# Designing a minibinder against a Sinobaca N-acetyltransferase

The target was a RimJ/RimL family protein N-acetyltransferase from Sinobaca.

Target sequence: MEKRTGRHYQLRLMTPDDAEDLYQIATEASNWTYMVRYLSSVKDMESIIEAACSEYEQGTSFPYTVIERKTGRIRGSTRLYNYSESRRTLELGSTYFTSSLQGTGINAETKYLLLQQAFEEIHAIRVQVLTDEKNVPAQRALERLGAVKEGVLRNERQLYDGRIRNAVMYSIIAEEWPKIKMQLKWRMG

Starting binder: MDMTPEEFEEFVAEIAELHRQGAGEFFFKNFEISPEDQARVRAAEDAAAVFAEILRRLREERKN

This is the structural model for those sequences.
Amino acid sequence: MEKRTGRHYQLRLMTPDDAEDLYQIATEASNWTYMVRYLSSVKDMESIIEAACSEYEQGTSFPYTVIERKTGRIRGSTRLYNYSESRRTLELGSTYFTSSLQGTGINAETKYLLLQQAFEEIHAIRVQVLTDEKNVPAQRALERLGAVKEGVLRNERQLYDGRIRNAVMYSIIAEEWPKIKMQLKWRMG
Amino acid sequence: MDMTPEEFEEFVAEIAELHRQGAGEFFFKNFEISPEDQARVRAAEDAAAVFAEILRRLREERKN
Repeated sequence: MEKRTGRHYQLRLMTPDDAEDLYQIATEASNWTYMVRYLSSVKDMESIIEAACSEYEQGTSFPYTVIERKTGRIRGSTRLYNYSESRRTLELGSTYFTSSLQGTGINAETKYLLLQQAFEEIHAIRVQVLTDEKNVPAQRALERLGAVKEGVLRNERQLYDGRIRNAVMYSIIAEEWPKIKMQLKWRMG
Repeated sequence: MDMTPEEFEEFVAEIAELHRQGAGEFFFKNFEISPEDQARVRAAEDAAAVFAEILRRLREERKN
């Protein structure tokens, strides 16, 4: 569970040493528009990483730093979280990448690695994703992936700037994974 | 494509099986299969085999 390697990217567990690089990426303008939490300093990112590491130790989260294999550079973050062993369900989220790489193969490869882990190794029956109702590009990306829109959660949370958001719930279920896996492999090349 | 020839043939075999299980329309949309190629698959006695041939052709076209 600690490391997952694709063709161009490696996912490895977050460590506190990642804080500076992840802070710089997370605070790029394209990433913070829908950010749930405002990051005012690297110390805020250190606290996030510490909490994520604690959740991993408890078995409820799999928080990854995304490493570009060619350069060894940190390019973003993503995670599986809210693991419920009794329900066999996971969430996928907290995903952000270097802005210049958004809309490239990084998203397909990271989704492939995480969904493979969820369905083939953890044997989840469901992976869900919440995204801001205003984040139409993310909604379109989930729909192109084959995720099913289940509805809108009204007043799902208050954001750092005070805005109360509605969130759209998407899901992928285990019996859909084989075809979605093939779609991701075709997209990755 | 980054898949090896062996990986690609395994991929094609998996696609063919999933097509037989009913995933054909999902693949037409998500692989952006042309209307002409979709019609070829829908008209075929062995739809999965025709789709596999189309994917092999599309792979070769990507190389050029």

All structures and binding effects described here were computed, not measured.

## 1. D2L+F26M

With D2L+F26M in place, the binder was predicted to bind far worse than the starting design, the first reference. In the N-terminal loop, leucine gave up aspartate's salt bridge to target R7 and hydrogen bond to H8, though it reached M188. In helix 2, F26 had rested against target K179, I180 and Q183, while methionine held only K179. Either loss could have mattered.

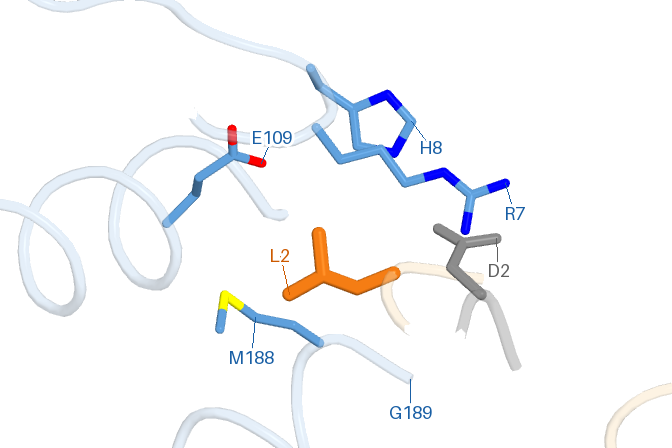
D2L near target R7, H8, M188 and G189, with the old side chain gray, the new one orange and target residues blue. Each close-up shows one of several predicted models, with close polar atoms joined by dashes; some don't hold up in repeat predictions, and the text doesn't count them.

## 2. M3I+R62F

The predicted affinity of M3I+R62F trailed the reference's by a wide margin. Loop residue M3 had only grazed target R7, K185 and G189, while R62 in helix 4 had leaned on target W186. The variant could not be placed reliably, leaving the cause unclear.

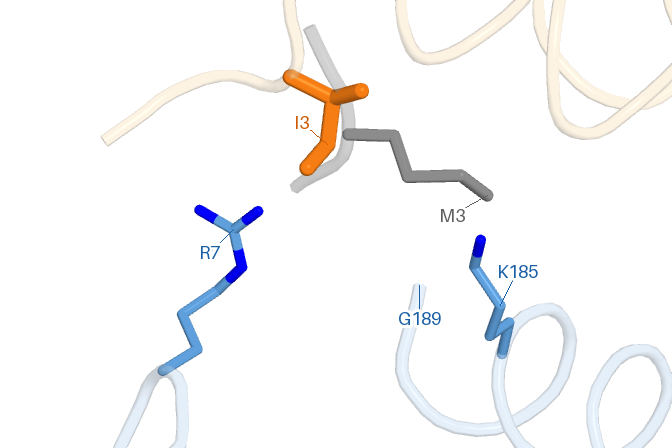
M3I laid onto the earlier pose, near target R7, K185 and G189.

## 3. F26Y+R62F

F26Y+R62F was expected to weaken binding. Tyrosine's hydroxyl allowed a hydrogen bond to the backbone of target L145, but the ring lost its packing on I180 and Q183. Binder F62 also failed to keep arginine's contact with target W186. The new bond apparently did not make up for the lost packing.

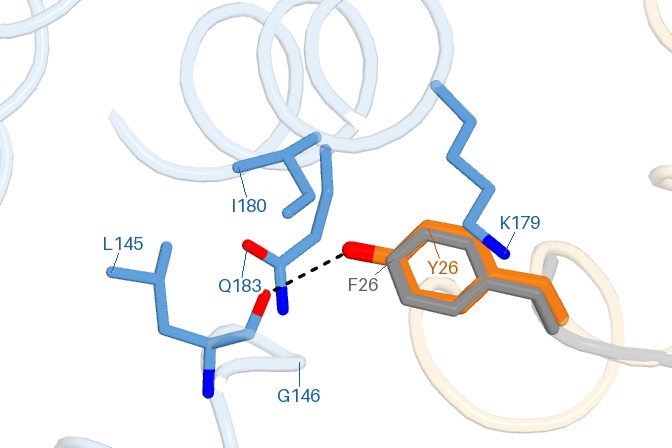
F26Y beside target L145, K179, I180 and Q183.

## 4. L18N+F26Y

Variant L18N+F26Y had much lower predicted affinity than the reference, and its position on the target was uncertain. L18 in helix 1 had covered target P178. Polar asparagine may have been a poor partner for proline's nonpolar ring, but its effect could not be separated from that of F26Y.

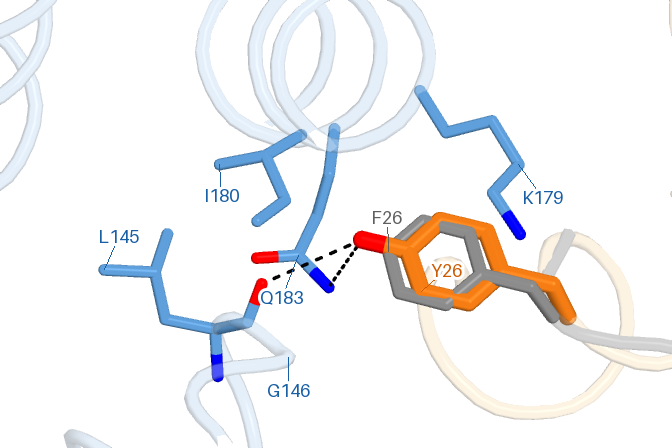
F26Y with target L145, G146, K179, I180 and Q183.

## 5. M3S+F31Y

Carrying M3S+F31Y, the binder was modelled as binding far worse. S3 hydrogen-bonded to the backbone of target G189. In helix 2, Y31 still lay against target Q183 and W186 but swapped packing on M182 for a hydrogen bond to its backbone. Nearby, binder A23 lost target K179 and binder F26 lost target I180, suggesting that the helix sat less snugly.

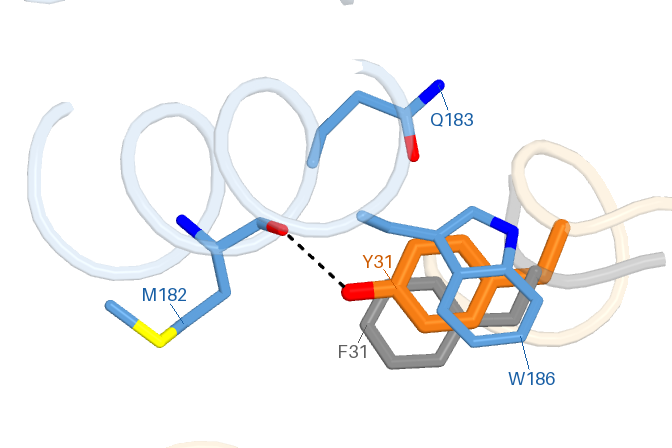
F31Y against target M182, Q183 and W186.

## 6. M3R+F26V

The computed affinity of M3R+F26V fell far below the reference's. With no dependable model of the complex, explanations were tentative. Valine was probably too short to replace the F26 ring, and arginine added positive charge where M3 had been near target R7 and K185.

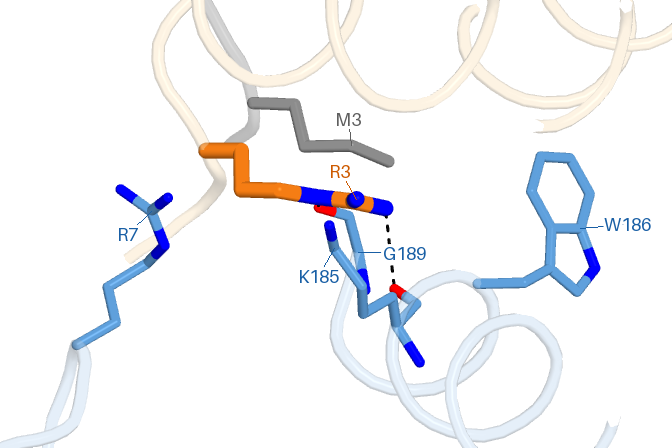
M3R near target R7, K185, W186 and G189.

## 7. N30H+F31M

N30H+F31M was expected to improve binding, and it became the reference. In helix 2, N30 had touched only target Q183. Histidine kept that contact, packed against R144 and hydrogen-bonded to its backbone. M31 stayed on target Q183 and W186 but lost M182. Histidine's wider reach was a plausible source of the gain, although neither substitution was tested alone.

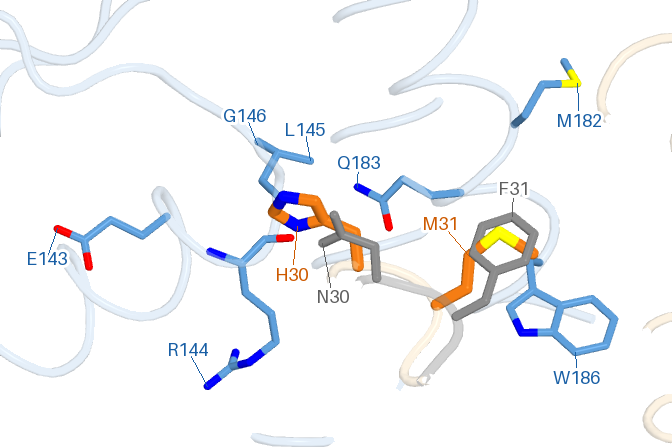
N30H and F31M with target R144, M182, Q183 and W186.

## 8. F11L+F26Y

Variant F11L+F26Y had lower predicted affinity than the new reference. In helix 1, leucine met the same target residues as F11 (M182, K185 and W186), though with a smaller side chain. Y26 again bonded to the backbone of target L145, this time keeping K179 and I180 but still losing Q183.

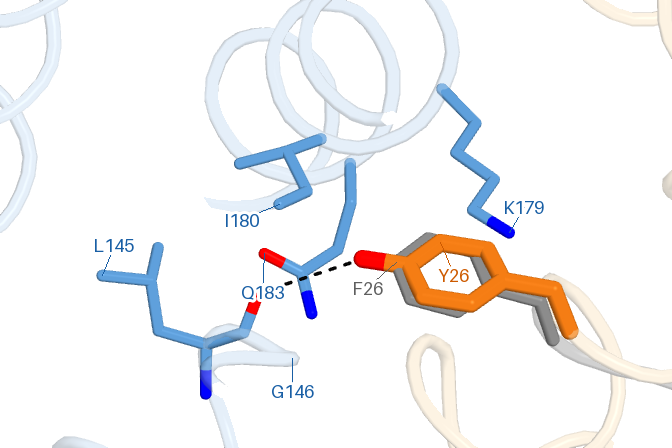
F26Y among target L145, K179, I180 and Q183.

## 9. A23L+F26H

With A23L+F26H, the binder was predicted to bind much more weakly. The larger L23 in helix 2 reached only target K179, as alanine had. H26 kept K179 and hydrogen-bonded to Q183 but no longer packed on Q183 or I180. A smaller, polar ring seemed a poor stand-in for phenylalanine.

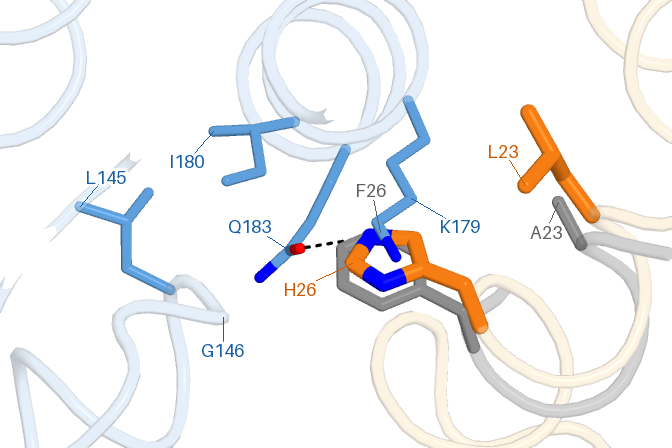
F26H and A23L near target K179, I180 and Q183.

## 10. I54V+R59Y

The predicted affinity of I54V+R59Y roughly equalled that of the reference, which stayed in place. Both substitutions lay in helix 4. Position 54 had no consistent target contact with either residue, and position 59 only brushed target W186 before and after, which probably explained the indifference.

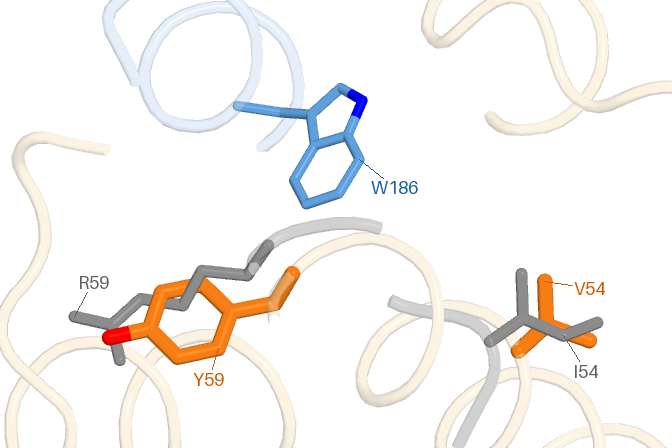
R59Y and I54V with target W186.

## 11. F26Q+R62K

F26Q+R62K was expected to weaken binding sharply. Glutamine retained only target K179. In the reference, R62 packed on target W186 and hydrogen-bonded to the backbones of W186 and G189, whereas lysine kept just the W186 bond. Arginine's broad, flat tip may have suited this spot better.

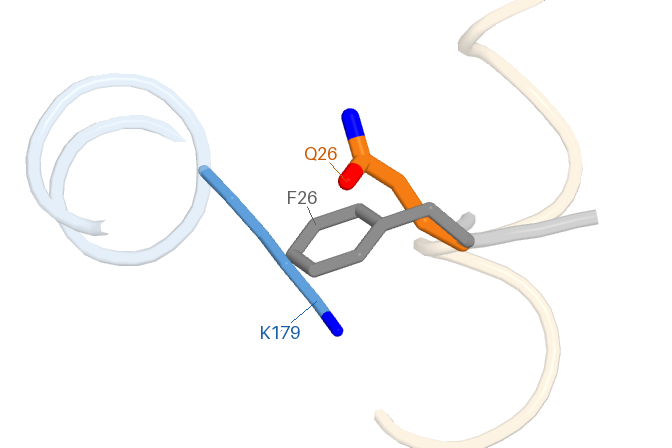
F26Q beside target K179, with the old binder laid onto the new pose.

## 12. D2Y+I15V

Variant D2Y+I15V had higher predicted affinity and took over as the reference. Y2 gave up the salt bridge to target R7 but still packed against it and formed a backbone hydrogen bond with it. V15 in helix 1 stayed on target M182. Binder M3 gained contacts with target K185 and G189, and binder M31 reached target M182.

Aromatic rings often sit well against arginine, and the smaller valine may have let its neighbors settle closer. Either could have contributed.

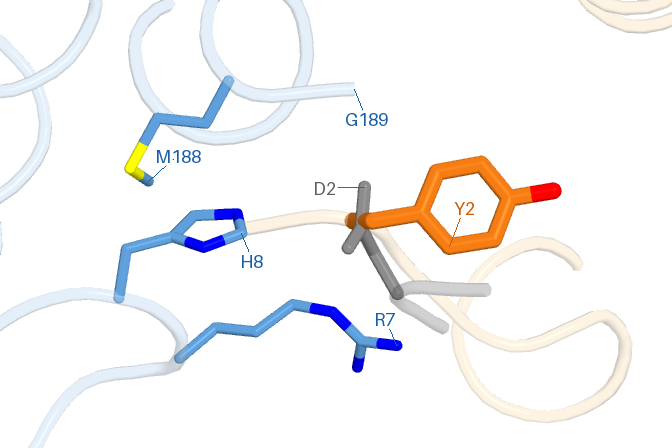
D2Y near target R7, H8, M188 and G189.

## 13. F26M+F27Y

With F26M+F27Y in place, the binder was modelled as binding far worse. Y27 preserved phenylalanine's contacts with target K179 and M182, but M26 again held only K179. Binder L18, A23 and H30 lost target P178, K179 and R144, respectively, suggesting a loosening well beyond the substituted positions.

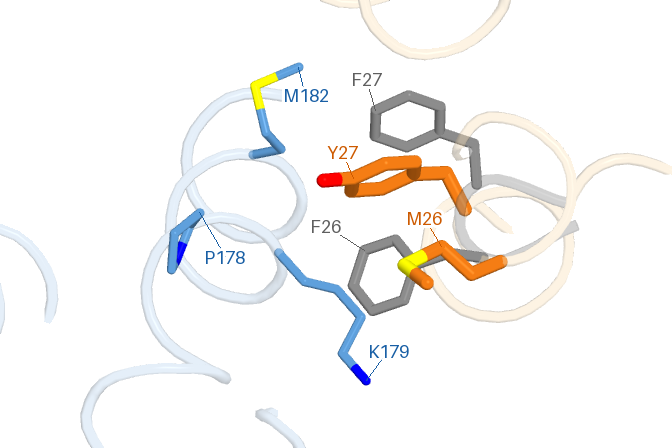
F26M and F27Y near target P178, K179 and M182, with the old binder laid onto the new pose.

## 14. M1K+M3R

The computed affinity of M1K+M3R trailed the reference's. K1, like M1, barely met the target. R3 hydrogen-bonded to the backbone of target K185 but lost methionine's packing on K185 and G189 and its backbone bond to G189. Binder Y2 also lost its bond to target R7. Extra positive charge may have been unwelcome beside these basic residues.

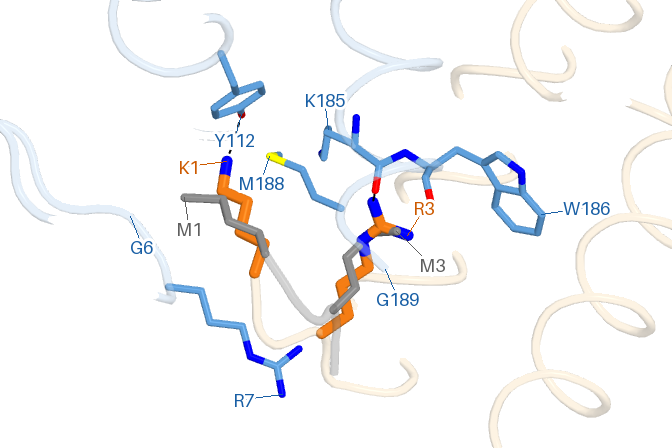
M1K and M3R near target R7, K185, M188 and G189.

## 15. F11V+E14P

F11V+E14P was expected to weaken binding greatly, and no trustworthy placement emerged. F11 had spanned target M182, K185 and W186, and E14 had touched M182. Valine offered much less surface, while proline, which lacks a backbone NH, may have disrupted helix 1.

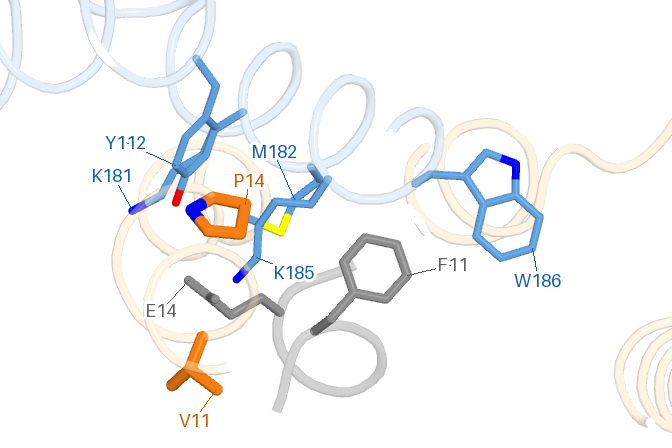
F11V and E14P laid onto the earlier pose, near target M182, K185 and W186.

## 16. F11M+F26D

Variant F11M+F26D had far lower predicted affinity. M11 kept target M182 and W186 but lost K185. D26 formed a salt bridge with target K179 in place of the ring's packing on K179, I180 and Q183. Pairing the charges apparently could not offset the loss of both rings.

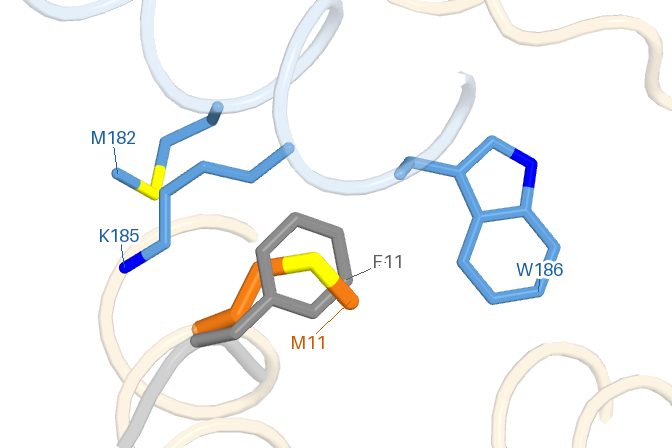
F11M against target M182, K185 and W186.

## 17. H30W+L58N

Bearing H30W+L58N, the binder was predicted to bind far worse, with no clear binding position. Tryptophan may have been too bulky for histidine's place between target R144 and Q183. In helix 4, asparagine replaced a leucine that had given target W186 a nonpolar partner.

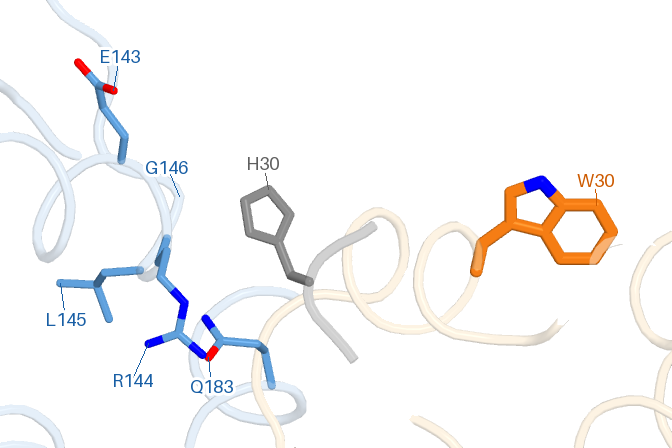
H30W laid onto the earlier pose, near target R144 and Q183.

## 18. F26E+E32R

The predicted affinity of F26E+E32R fell well short of the reference's. E26 touched only target K179, without forming a salt bridge. Loop residue E32 had formed one with target R144, so arginine there likely turned an attraction into a repulsion.

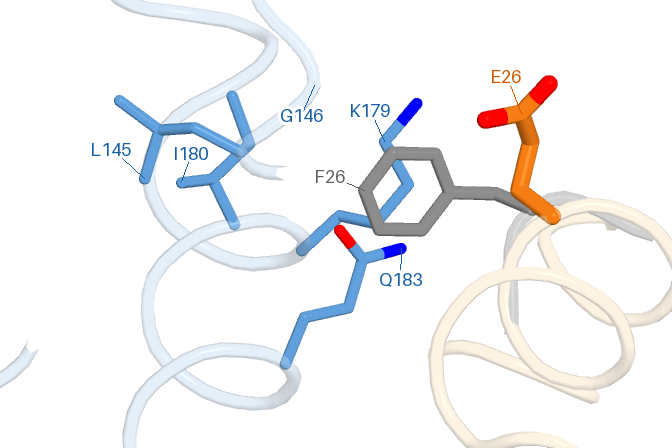
F26E near target K179, I180 and Q183.

## The final design

Candidate 12 was the best overall. It carried D2Y+I15V+N30H+F31M and was predicted to bind far better than the starting design, with a confidently modelled interface.

Final binder: MYMTPEEFEEFVAEVAELHRQGAGEFFFKHMEISPEDQARVRAAEDAAAVFAEILRRLREERKN

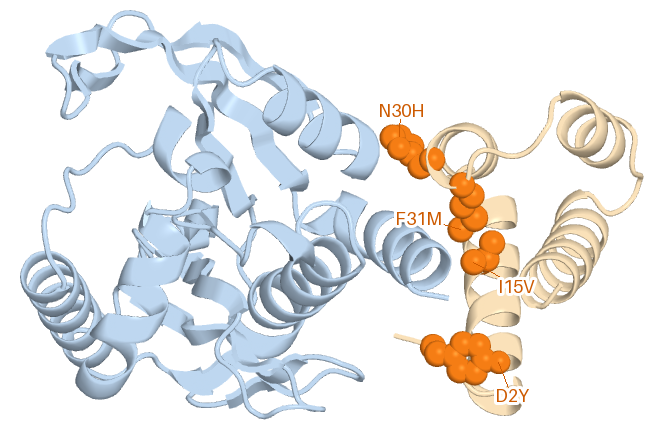
The final complex, with the target pale blue, the binder pale orange and side chains that differ from the start as orange spheres.

## What this target wants

The predictions favored broad, mostly nonpolar coverage of the target's C-terminal helix. Binder F11, V15, F27 and M31 gathered around target M182, while F8, F11, M31, L55, L58 and R62 surrounded W186. Binder L18 and A23 covered target P178 and K179.

Phenylalanine looked best at binder position 26, spanning target K179, I180 and Q183. Every candidate replacing it had weaker predicted binding, as did those replacing F11 or R62, although each also carried a second substitution.

At the edges, the models favored binder Y2 against target R7, M3 against K185 and G189, and H30 and acidic E32 beside R144. Binder positions 54 and 59 appeared tolerant. The predictions argued against trading ring packing for a hydrogen bond or salt bridge, adding positive charge near target R7, K185 or R144, and placing proline within helix 1.